# Reading a minibinder interface on an MmpS family protein

The target is an MmpS family protein from Mycobacteriaceae: MRDTFGVNGGAGSGEGNAGDTKPFHPKHITYEITGVPDGTVDANYRDENGQPHLVDGVPLPWSFTIVTTLPSMSANIVAQGSTTVHALRCRVIVDGEVRDDRNSSEYQPFIYCLVKSV

The starting design is a minibinder of 90 residues: SEEILEFIAFLLQKLFGYRRKLKAKAKKTGDEEAKAKLKKANKKLWKLGDALPAFFDDDDFLGEDDADEIREILIEVRAALENDEDFDFD

This is the structural model for those sequences.
Amino acid sequence: MRDTFGVNGGAGSGEGNAGDTKPFHPKHITYEITGVPDGTVDANYRDENGQPHLVDGVPLPWSFTIVTTLPSMSANIVAQGSTTVHALRCRVIVDGEVRDDRNSSEYQPFIYCLVKSV
Amino acid sequence: SEEILEFIAFLLQKLFGYRRKLKAKAKKTGDEEAKAKLKKANKKLWKLGDALPAFFDDDDFLGEDDADEIREILIEVRAALENDEDFDFD
Repeated sequence: MRDTFGVNGGAGSGEGNAGDTKPFHPKHITYEITGVPDGTVDANYRDENGQPHLVDGVPLPWSFTIVTTLPSMSANIVAQGSTTVHALRCRVIVDGEVRDDRNSSEYQPFIYCLVKSV
Repeated sequence: SEEILEFIAFLLQKLFGYRRKLKAKAKKTGDEEAKAKLKKANKKLWKLGDALPAFFDDDDFLGEDDADEIREILIEVRAALENDEDFDFD
């Protein structure tokens, strides 16, 4: 069958556990996307393993929470709304704190939110 | 820099739109060429997403290895868009 887009695991810089840290706490990262009007969105977000994941045609509003123990992980999402969507808002929330919050209002809008290091 | 991130975002935006058109064509007509192009576009979208973090913490933006990888992806994506105008018709 089709490869799940980007799932073949090309995670290059694999020093993910350098620095067996104690104490540490898992971080809760929530990606939120809302649209006006509601519709669907295609999105590429960074998952709990630091890997890009693509979802297609997910209904708005969309919210997804990952839990990661990776140190210094980037948290980012890019998304484009379906043809009926006129505006998008994205947020990246790390342990309850909004770390990025953006709006885009254009026909079939494209939006991204970026957090360098959680 | 912000210019490189903006260019990457621009290409991601175009790639999402291209994928959407290919999906519609493949679904409606069963076009095997559209299906193959969609698979290639999915790989490029993955490569661009995987490369994004390289530009967050790098003051020089263009660490040689990262810049070369991104340039190759950008060239491939641009070429795919230029060569596939047949799928963008009303």

The site lies mostly on the target's β-strands. It offers hydrophobic side chains such as L54, V78, F110 and L114, polar ones such as N44, N76 and Q80, and the charges of D42, D56, R46 and, in a loop, K116.

In the starting design, the binder's first helix sets A9, L12, Q13 and F16 against target F110, while its R19, R20 and K23 pair with the target's aspartates. From the second helix, binder L45 meets target L54 and binder W46 meets target P52. In the following loop, binder F56 rests on target L114.

All structures and binding effects here are computed by a model rather than measured. Each mutant is made from, and compared with, the current lead, which at first is the starting design.

## The two helices against the strands

What happens with K23E in the binder's first helix and N42S in its second?

Result: Predicted affinity decreases sharply, and the starting design remains the current lead. Binder K23 forms a salt bridge with target D56, whereas binder N42 only grazes target L54. The mutant cannot be placed reliably, so its contacts are unknown. A glutamate facing an aspartate would plausibly turn attraction into repulsion, but the two mutations are not tested separately.

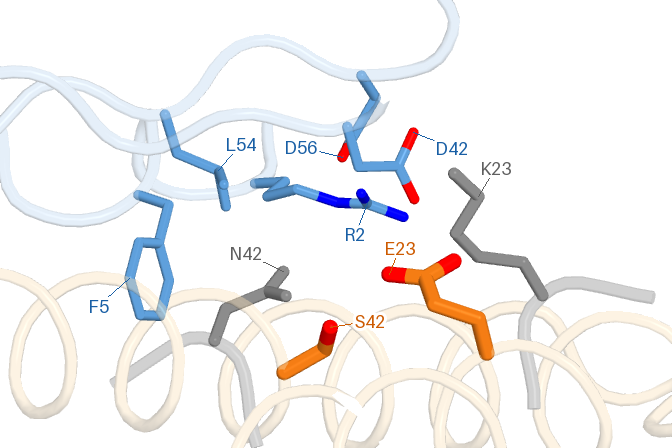
K23E and N42S, with the mutant laid onto the earlier pose, show old side chains in gray, new ones in orange and target residues, including D42, L54 and D56, in blue. Here and below, any dashes link polar atoms that lie close in one sampled model; only those that persist from model to model count as bonds in the text.

How does the design respond to Q13E and F16R, both in the first helix?

Result: The modelled interface deteriorates, and neither mutation is kept. Binder Q13 lies against target F110, and binder F16 spreads across target D42, A43, V78, Q80 and F110. No dependable arrangement emerges for the mutant. Bringing two charges onto a partly hydrophobic surface may be costly because they must shed water, though either mutation could be responsible.

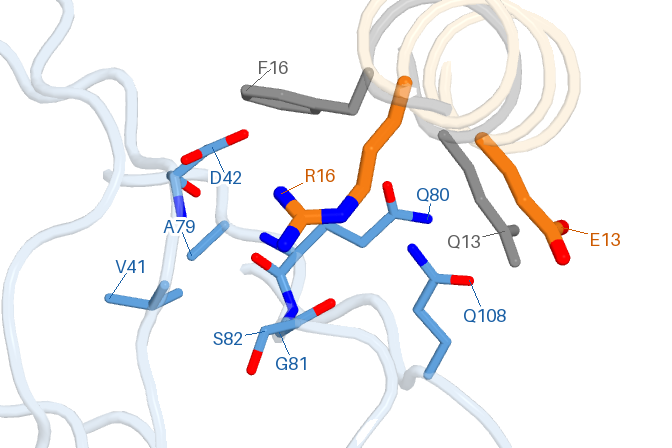
Q13E and F16R appear near target D42, A79, Q80 and Q108, with the mutant laid onto the earlier pose.

What does D50E, a longer acid in the second helix, do?

Result: Predicted affinity is about the same, so the current lead stands. Aspartate and glutamate alike make only glancing contact with target R46. The extra methylene preserves the charge without producing a closer pairing.

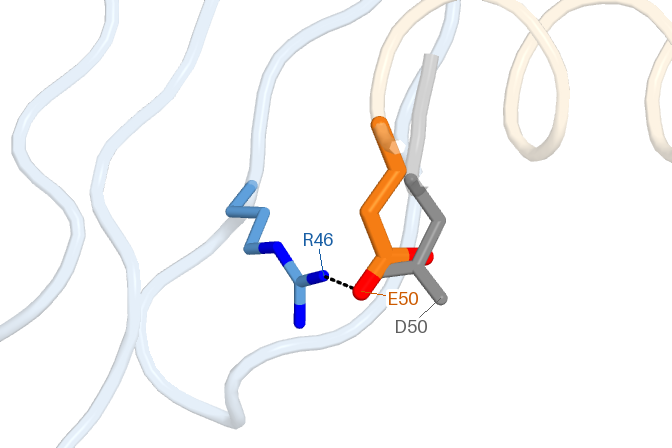
D50E is shown beside target R46, with the old binder laid onto the new pose.

What if Q13F puts an aromatic ring on the first helix?

Result: The modelled interface holds level, and the mutation is not carried forward. Binder Q13 rests against target F110, while the phenylalanine merely brushes target Q80, Q108 and F110. Aromatic rings can pack well together, but this one apparently finds no snug fit.

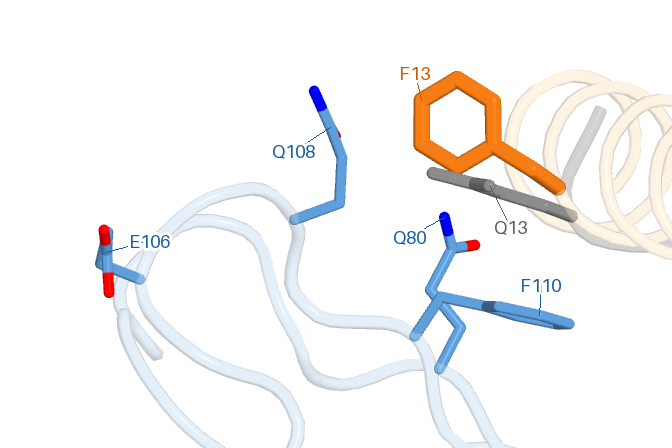
Q13F is shown with target Q80, E106, Q108 and F110.

How do the neighboring first-helix mutations F16Q and G17T fare?

Result: This mutant is expected to be a weaker binder and is set aside. In the current lead, binder F16 covers the patch around target V78 and F110, and binder G17 is only just in reach of target Q80. Where the mutant sits is uncertain. Glutamine lacks the ring's flat hydrophobic face, and β-branched threonine adds bulk where there was no side chain, so either might contribute.

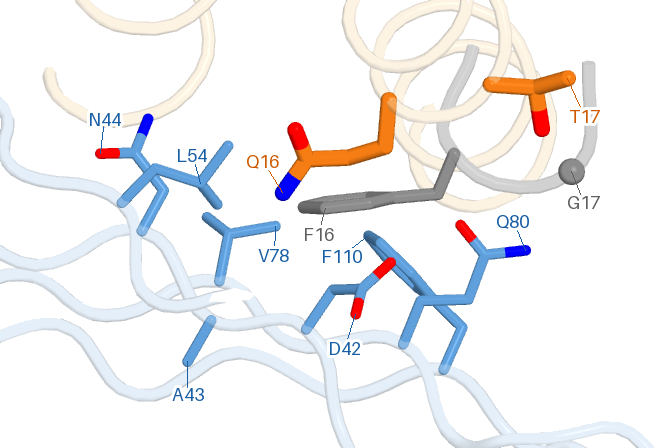
F16Q and G17T are shown with target residues including D42, V78, Q80 and F110.

And Q13M, with a flexible, nonpolar side chain in the first helix?

Result: There is no clear predicted gain or loss, and Q13 stays. Methionine keeps the contact with target F110 and shows a backbone-mediated hydrogen bond with target Q80, against which binder R20 now also settles. Added contacts do not necessarily add up to a better prediction.

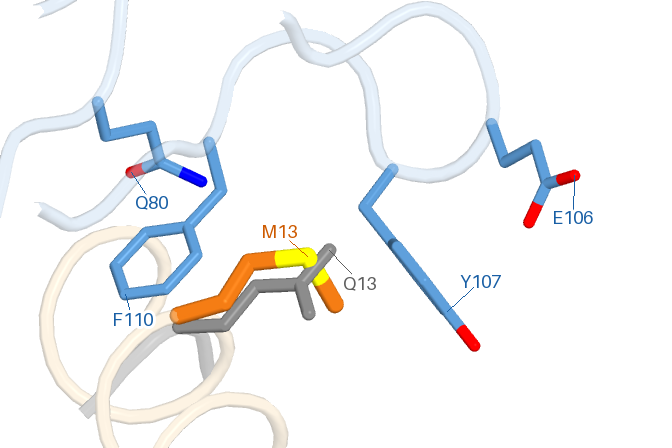
Q13M is shown with target Q80, E106, Y107 and F110.

What comes of enlarging a hydrophobic residue of the first helix with L12F?

Result: Predicted affinity hardly moves, and L12 is retained. The leucine touches target F110, while the phenylalanine also reaches target V78, and the binder shifts. Binder Q13 and L52 gain contacts with target Q80 and V78 respectively, and binder L45 gains a backbone hydrogen bond with target N44. However, binder Q13 and F16 both leave target F110, so the gains and losses may cancel.

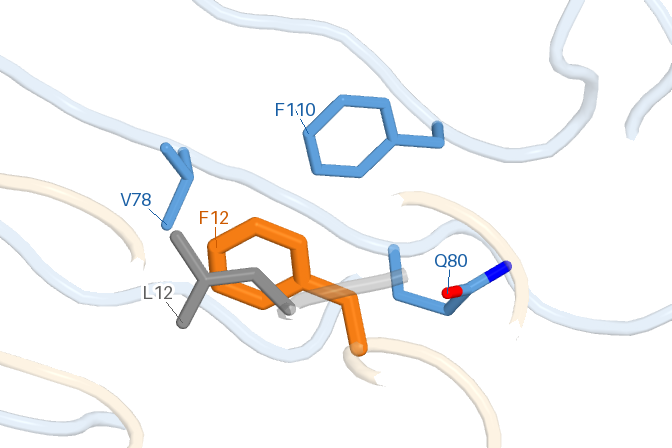
L12F is shown with target V78, Q80 and F110.

## The first helix near target V78, Q80 and F110

What follows when G17S gives a first-helix glycine a small polar side chain?

Result: The modelled interface improves, and this mutant becomes the current lead. Where glycine scarcely reaches target Q80, serine forms a hydrogen bond with it, and binder L5 also comes to rest on target Y112. A small hydroxyl group suits a glutamine partner, which can both donate and accept hydrogen bonds. Replacing a flexible glycine may steady the helix as well.

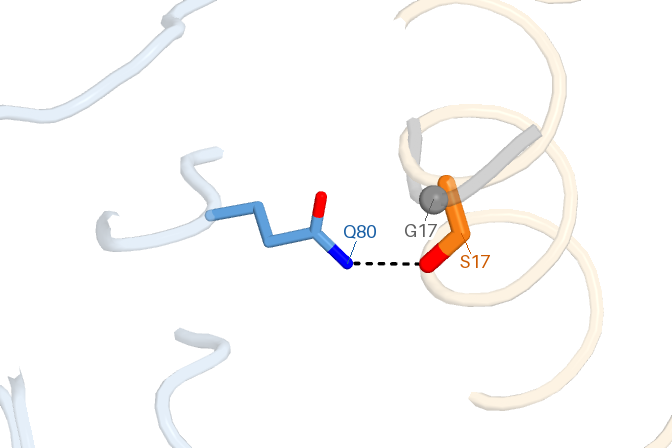
G17S is shown beside target Q80.

With S17 in place, what does F16Q do by itself?

Result: The predicted loss is large, and the current lead is unchanged. The mutation removes the ring that spans target D42, A43, V78, Q80 and F110, and no trustworthy binding arrangement is found. This time the effect belongs to binder position 16 alone. A polar amide is probably a poor cover for the target's valine and phenylalanine.

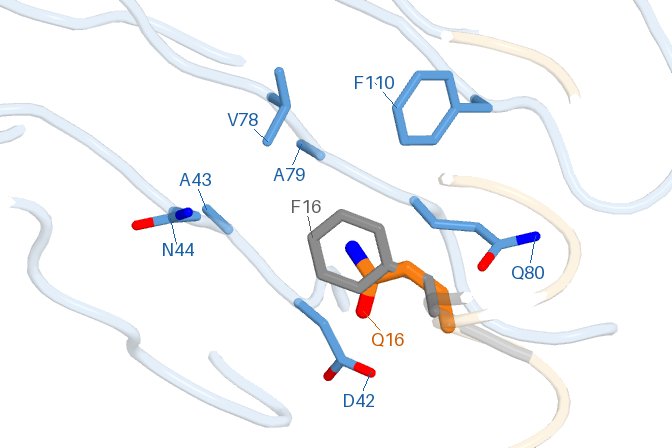
F16Q is shown with target residues including D42, A43, V78, Q80 and F110.

What about threonine at the same position, F16T?

Result: Predicted affinity decreases steeply, so F16 stays. The mutant's placement is too uncertain for its contacts to be read. Threonine has a methyl group, but it is short and branches close to the backbone, so it presumably cannot stretch from target A43 to F110 as the ring does.

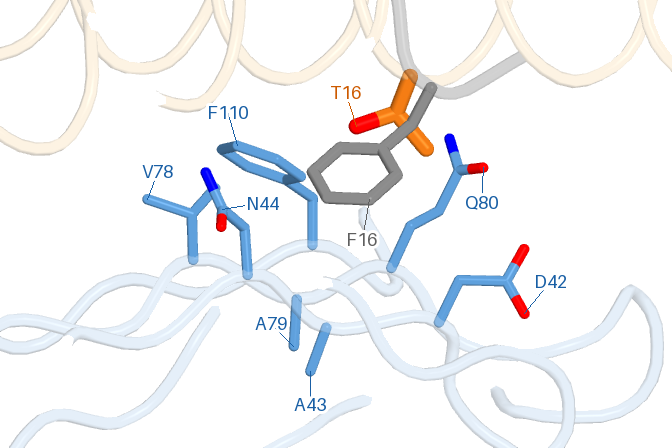
F16T appears near target A43, V78, Q80 and F110, with the mutant laid onto the earlier pose.

And F16L, which keeps the position hydrophobic?

Result: This mutant is expected to be a much weaker binder and is dropped. It too has no reliable position on the target. Leucine is nonpolar and comfortable in a helix, which suggests that those properties are insufficient here. The patch around target V78 and F110 seems to need the size or flat shape of phenylalanine.

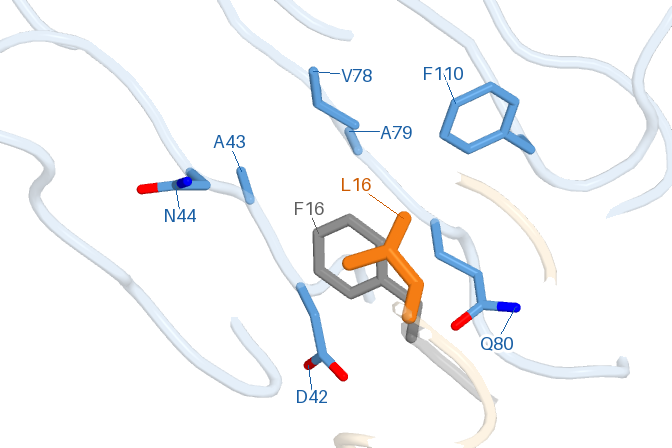
F16L is shown with target residues including A43, V78, A79, Q80 and F110.

## The second helix and its loop

What is the effect of D57E in the loop after the second helix?

Result: The modelled interface is about as good as before, and the mutation is not adopted. Binder D57 forms a salt bridge with target K116, whereas the glutamate simply lies against that lysine. This particular salt bridge appears to contribute little, or else the new contact makes up for it.

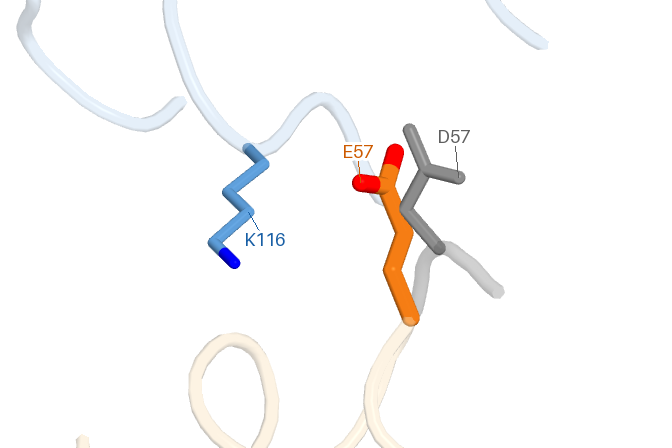
D57E is shown beside target K116.

What do G49T and P53V do together in the second helix?

Result: Predicted affinity increases, and both mutations join G17S in the current lead. Binder G49 has a backbone hydrogen bond with target N76, while T49 instead hydrogen-bonds to target R46 and leans on target V78. At binder position 53, proline's contact with target S74 gives way to valine's with target N76. Binder L5 loses touch with target Y112.

Threonine's hydroxyl and methyl groups seem well matched to a spot with both an arginine and a valine. Removing a glycine and a proline may also make the helix more regular. Since the mutations arrive together, neither can take the credit alone.

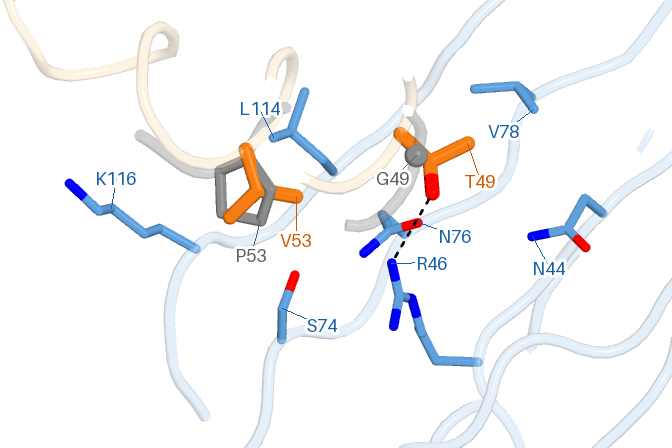
G49T and P53V are shown with target residues including R46, S74, N76 and V78.

## From target D42 across to K116

How does the first helix take the pair F16I and R20K?

Result: The modelled interface deteriorates greatly, and the pair is discarded. Binder F16 in the current lead covers target D42, A43, V78, A79, Q80 and F110, of which isoleucine retains only F110. Lysine preserves binder R20's salt bridge with target D42 but lacks its hydrogen bonds to target Q80 and the backbone of Q80 and G81.

Elsewhere, binder Q13 loses its backbone hydrogen bond with target Q80, and binder K23 loses its salt bridge with target D42 and its packing against D56. Binder W46 gains contact with target R46. The earlier mutants make the missing ring a likely cause, though the loss of arginine's branched set of hydrogen-bond donors may matter too.

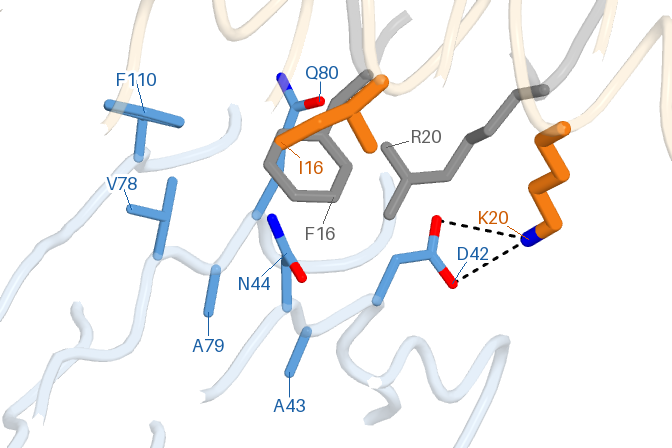
F16I and R20K are shown with target residues including D42, V78, Q80 and F110.

What happens when L45I moves a side-chain branch in the second helix?

Result: Predicted affinity is essentially unchanged, and L45 remains. Leucine touches target N44 and L54, while isoleucine touches only N44. Binder F16 picks up target L54 and releases A79, binder A9 meets target Y112, binder A54 gains a backbone hydrogen bond with target K116, and binder V53 leaves target N76. The interface seems to absorb the change by redistributing contacts.

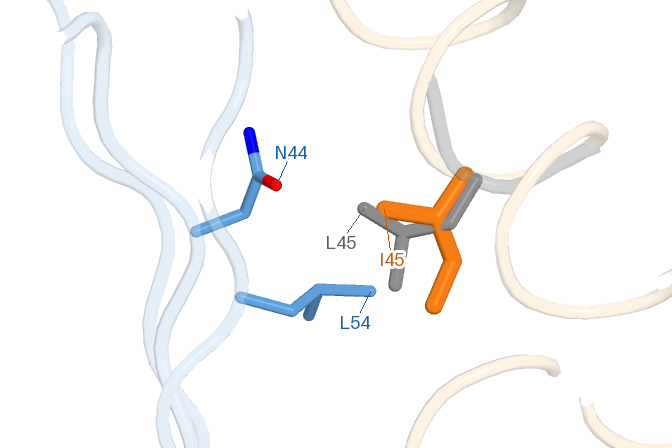
L45I is shown with target N44 and L54.

What does a short amide do in the first helix, as in F16N?

Result: A large predicted loss follows, and the current lead keeps F16. Asparagine touches target Q80 and hydrogen-bonds to it, but gives up the rest of the ring's footprint. Binder Q13 and R20 lose hydrogen bonds with target Q80, and binder R19 parts from target L54, although binder D57 gains a backbone hydrogen bond with target K116. The new polar contacts apparently cannot replace broad packing and the neighboring interactions it supports.

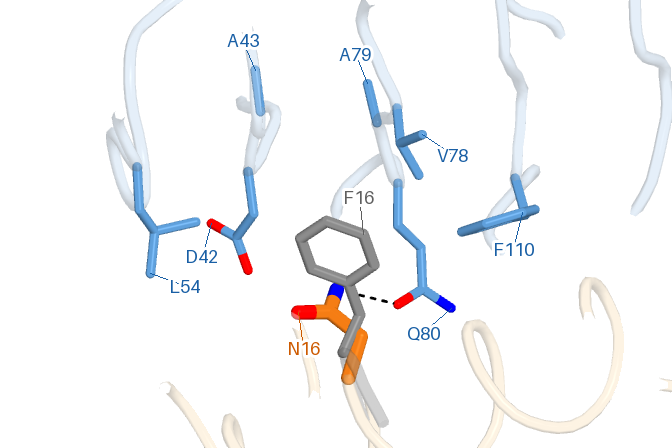
F16N is shown with target residues including L54, V78, Q80 and F110.

What if D57P places a proline in the binder's loop?

Result: There is a predicted gain, and the mutation enters the current lead. Binder D57 lies against target K116, while proline only skims it, so the side chain's own contact does not explain the outcome. Nearby, however, binder V53, A54 and F56 all gain backbone hydrogen bonds with target K116, as V53 leaves target N76. Proline restricts backbone rotation and may hold the end of the helix and the loop in a shape that receives the lysine. That would fit the neutral outcome of D57E, which adds no such restraint.

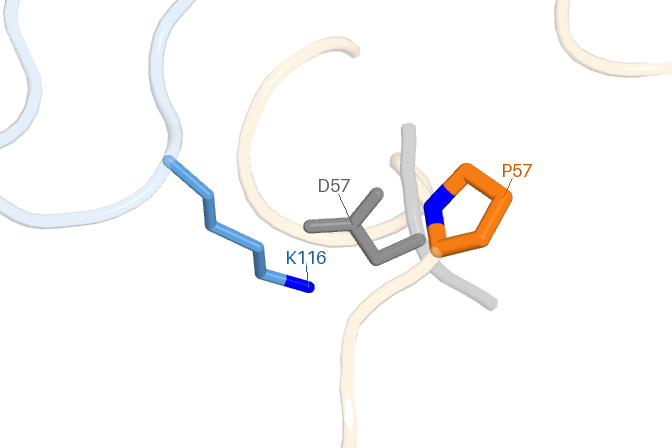
D57P is shown beside target K116.

## The whole interface

The best design overall carries G17S, G49T, P53V and D57P. Its interface is modelled with confidence, and it is expected to be a much stronger binder than the starting design.

Its sequence is: SEEILEFIAFLLQKLFSYRRKLKAKAKKTGDEEAKAKLKKANKKLWKLTDALVAFFPDDDFLGEDDADEIREILIEVRAALENDEDFDFD

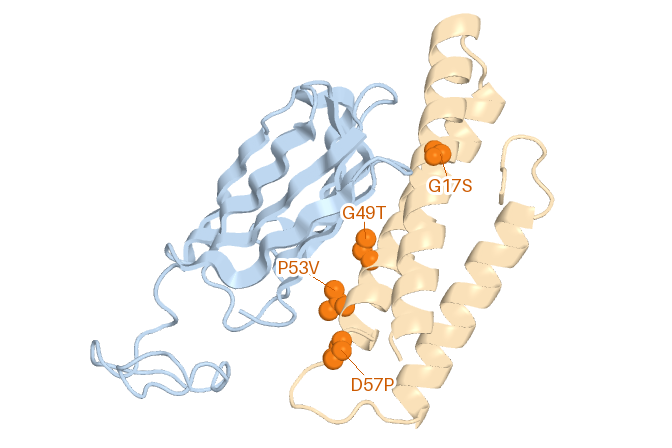
The final complex shows the target in pale blue and the binder in pale orange, with side chains that differ from the start as orange spheres.

What, then, does this target want from a binder? Above all, the predictions favor phenylalanine at binder position 16, lying across the patch around target V78, Q80 and F110. Glutamine, threonine, leucine and asparagine each bring a large predicted loss there. Beside the ring, the favored design offers serine at 17 to target Q80 and the positive R19, R20 and K23 to target D42 and D56. Support for those charges is less direct, since R20 and K23 change only in double mutants and R19 is never varied.

On the binder's second helix, the predictions favor threonine at 49 together with valine at 53, while the hydrophobic L45, W46 and L52 cover target surface that includes P52, L54, Y112 and L114. In the loop they favor proline at 57, with the nearby binder backbone hydrogen-bonding to target K116 and binder D58 supplying a salt bridge to it.

Binder positions 12, 13, 45 and 50 tolerate the single mutations tried, with no predicted benefit. The predictions argue against smaller or polar side chains at binder position 16 and, more tentatively, against adding charges near target F110 or facing target D56 with an acid.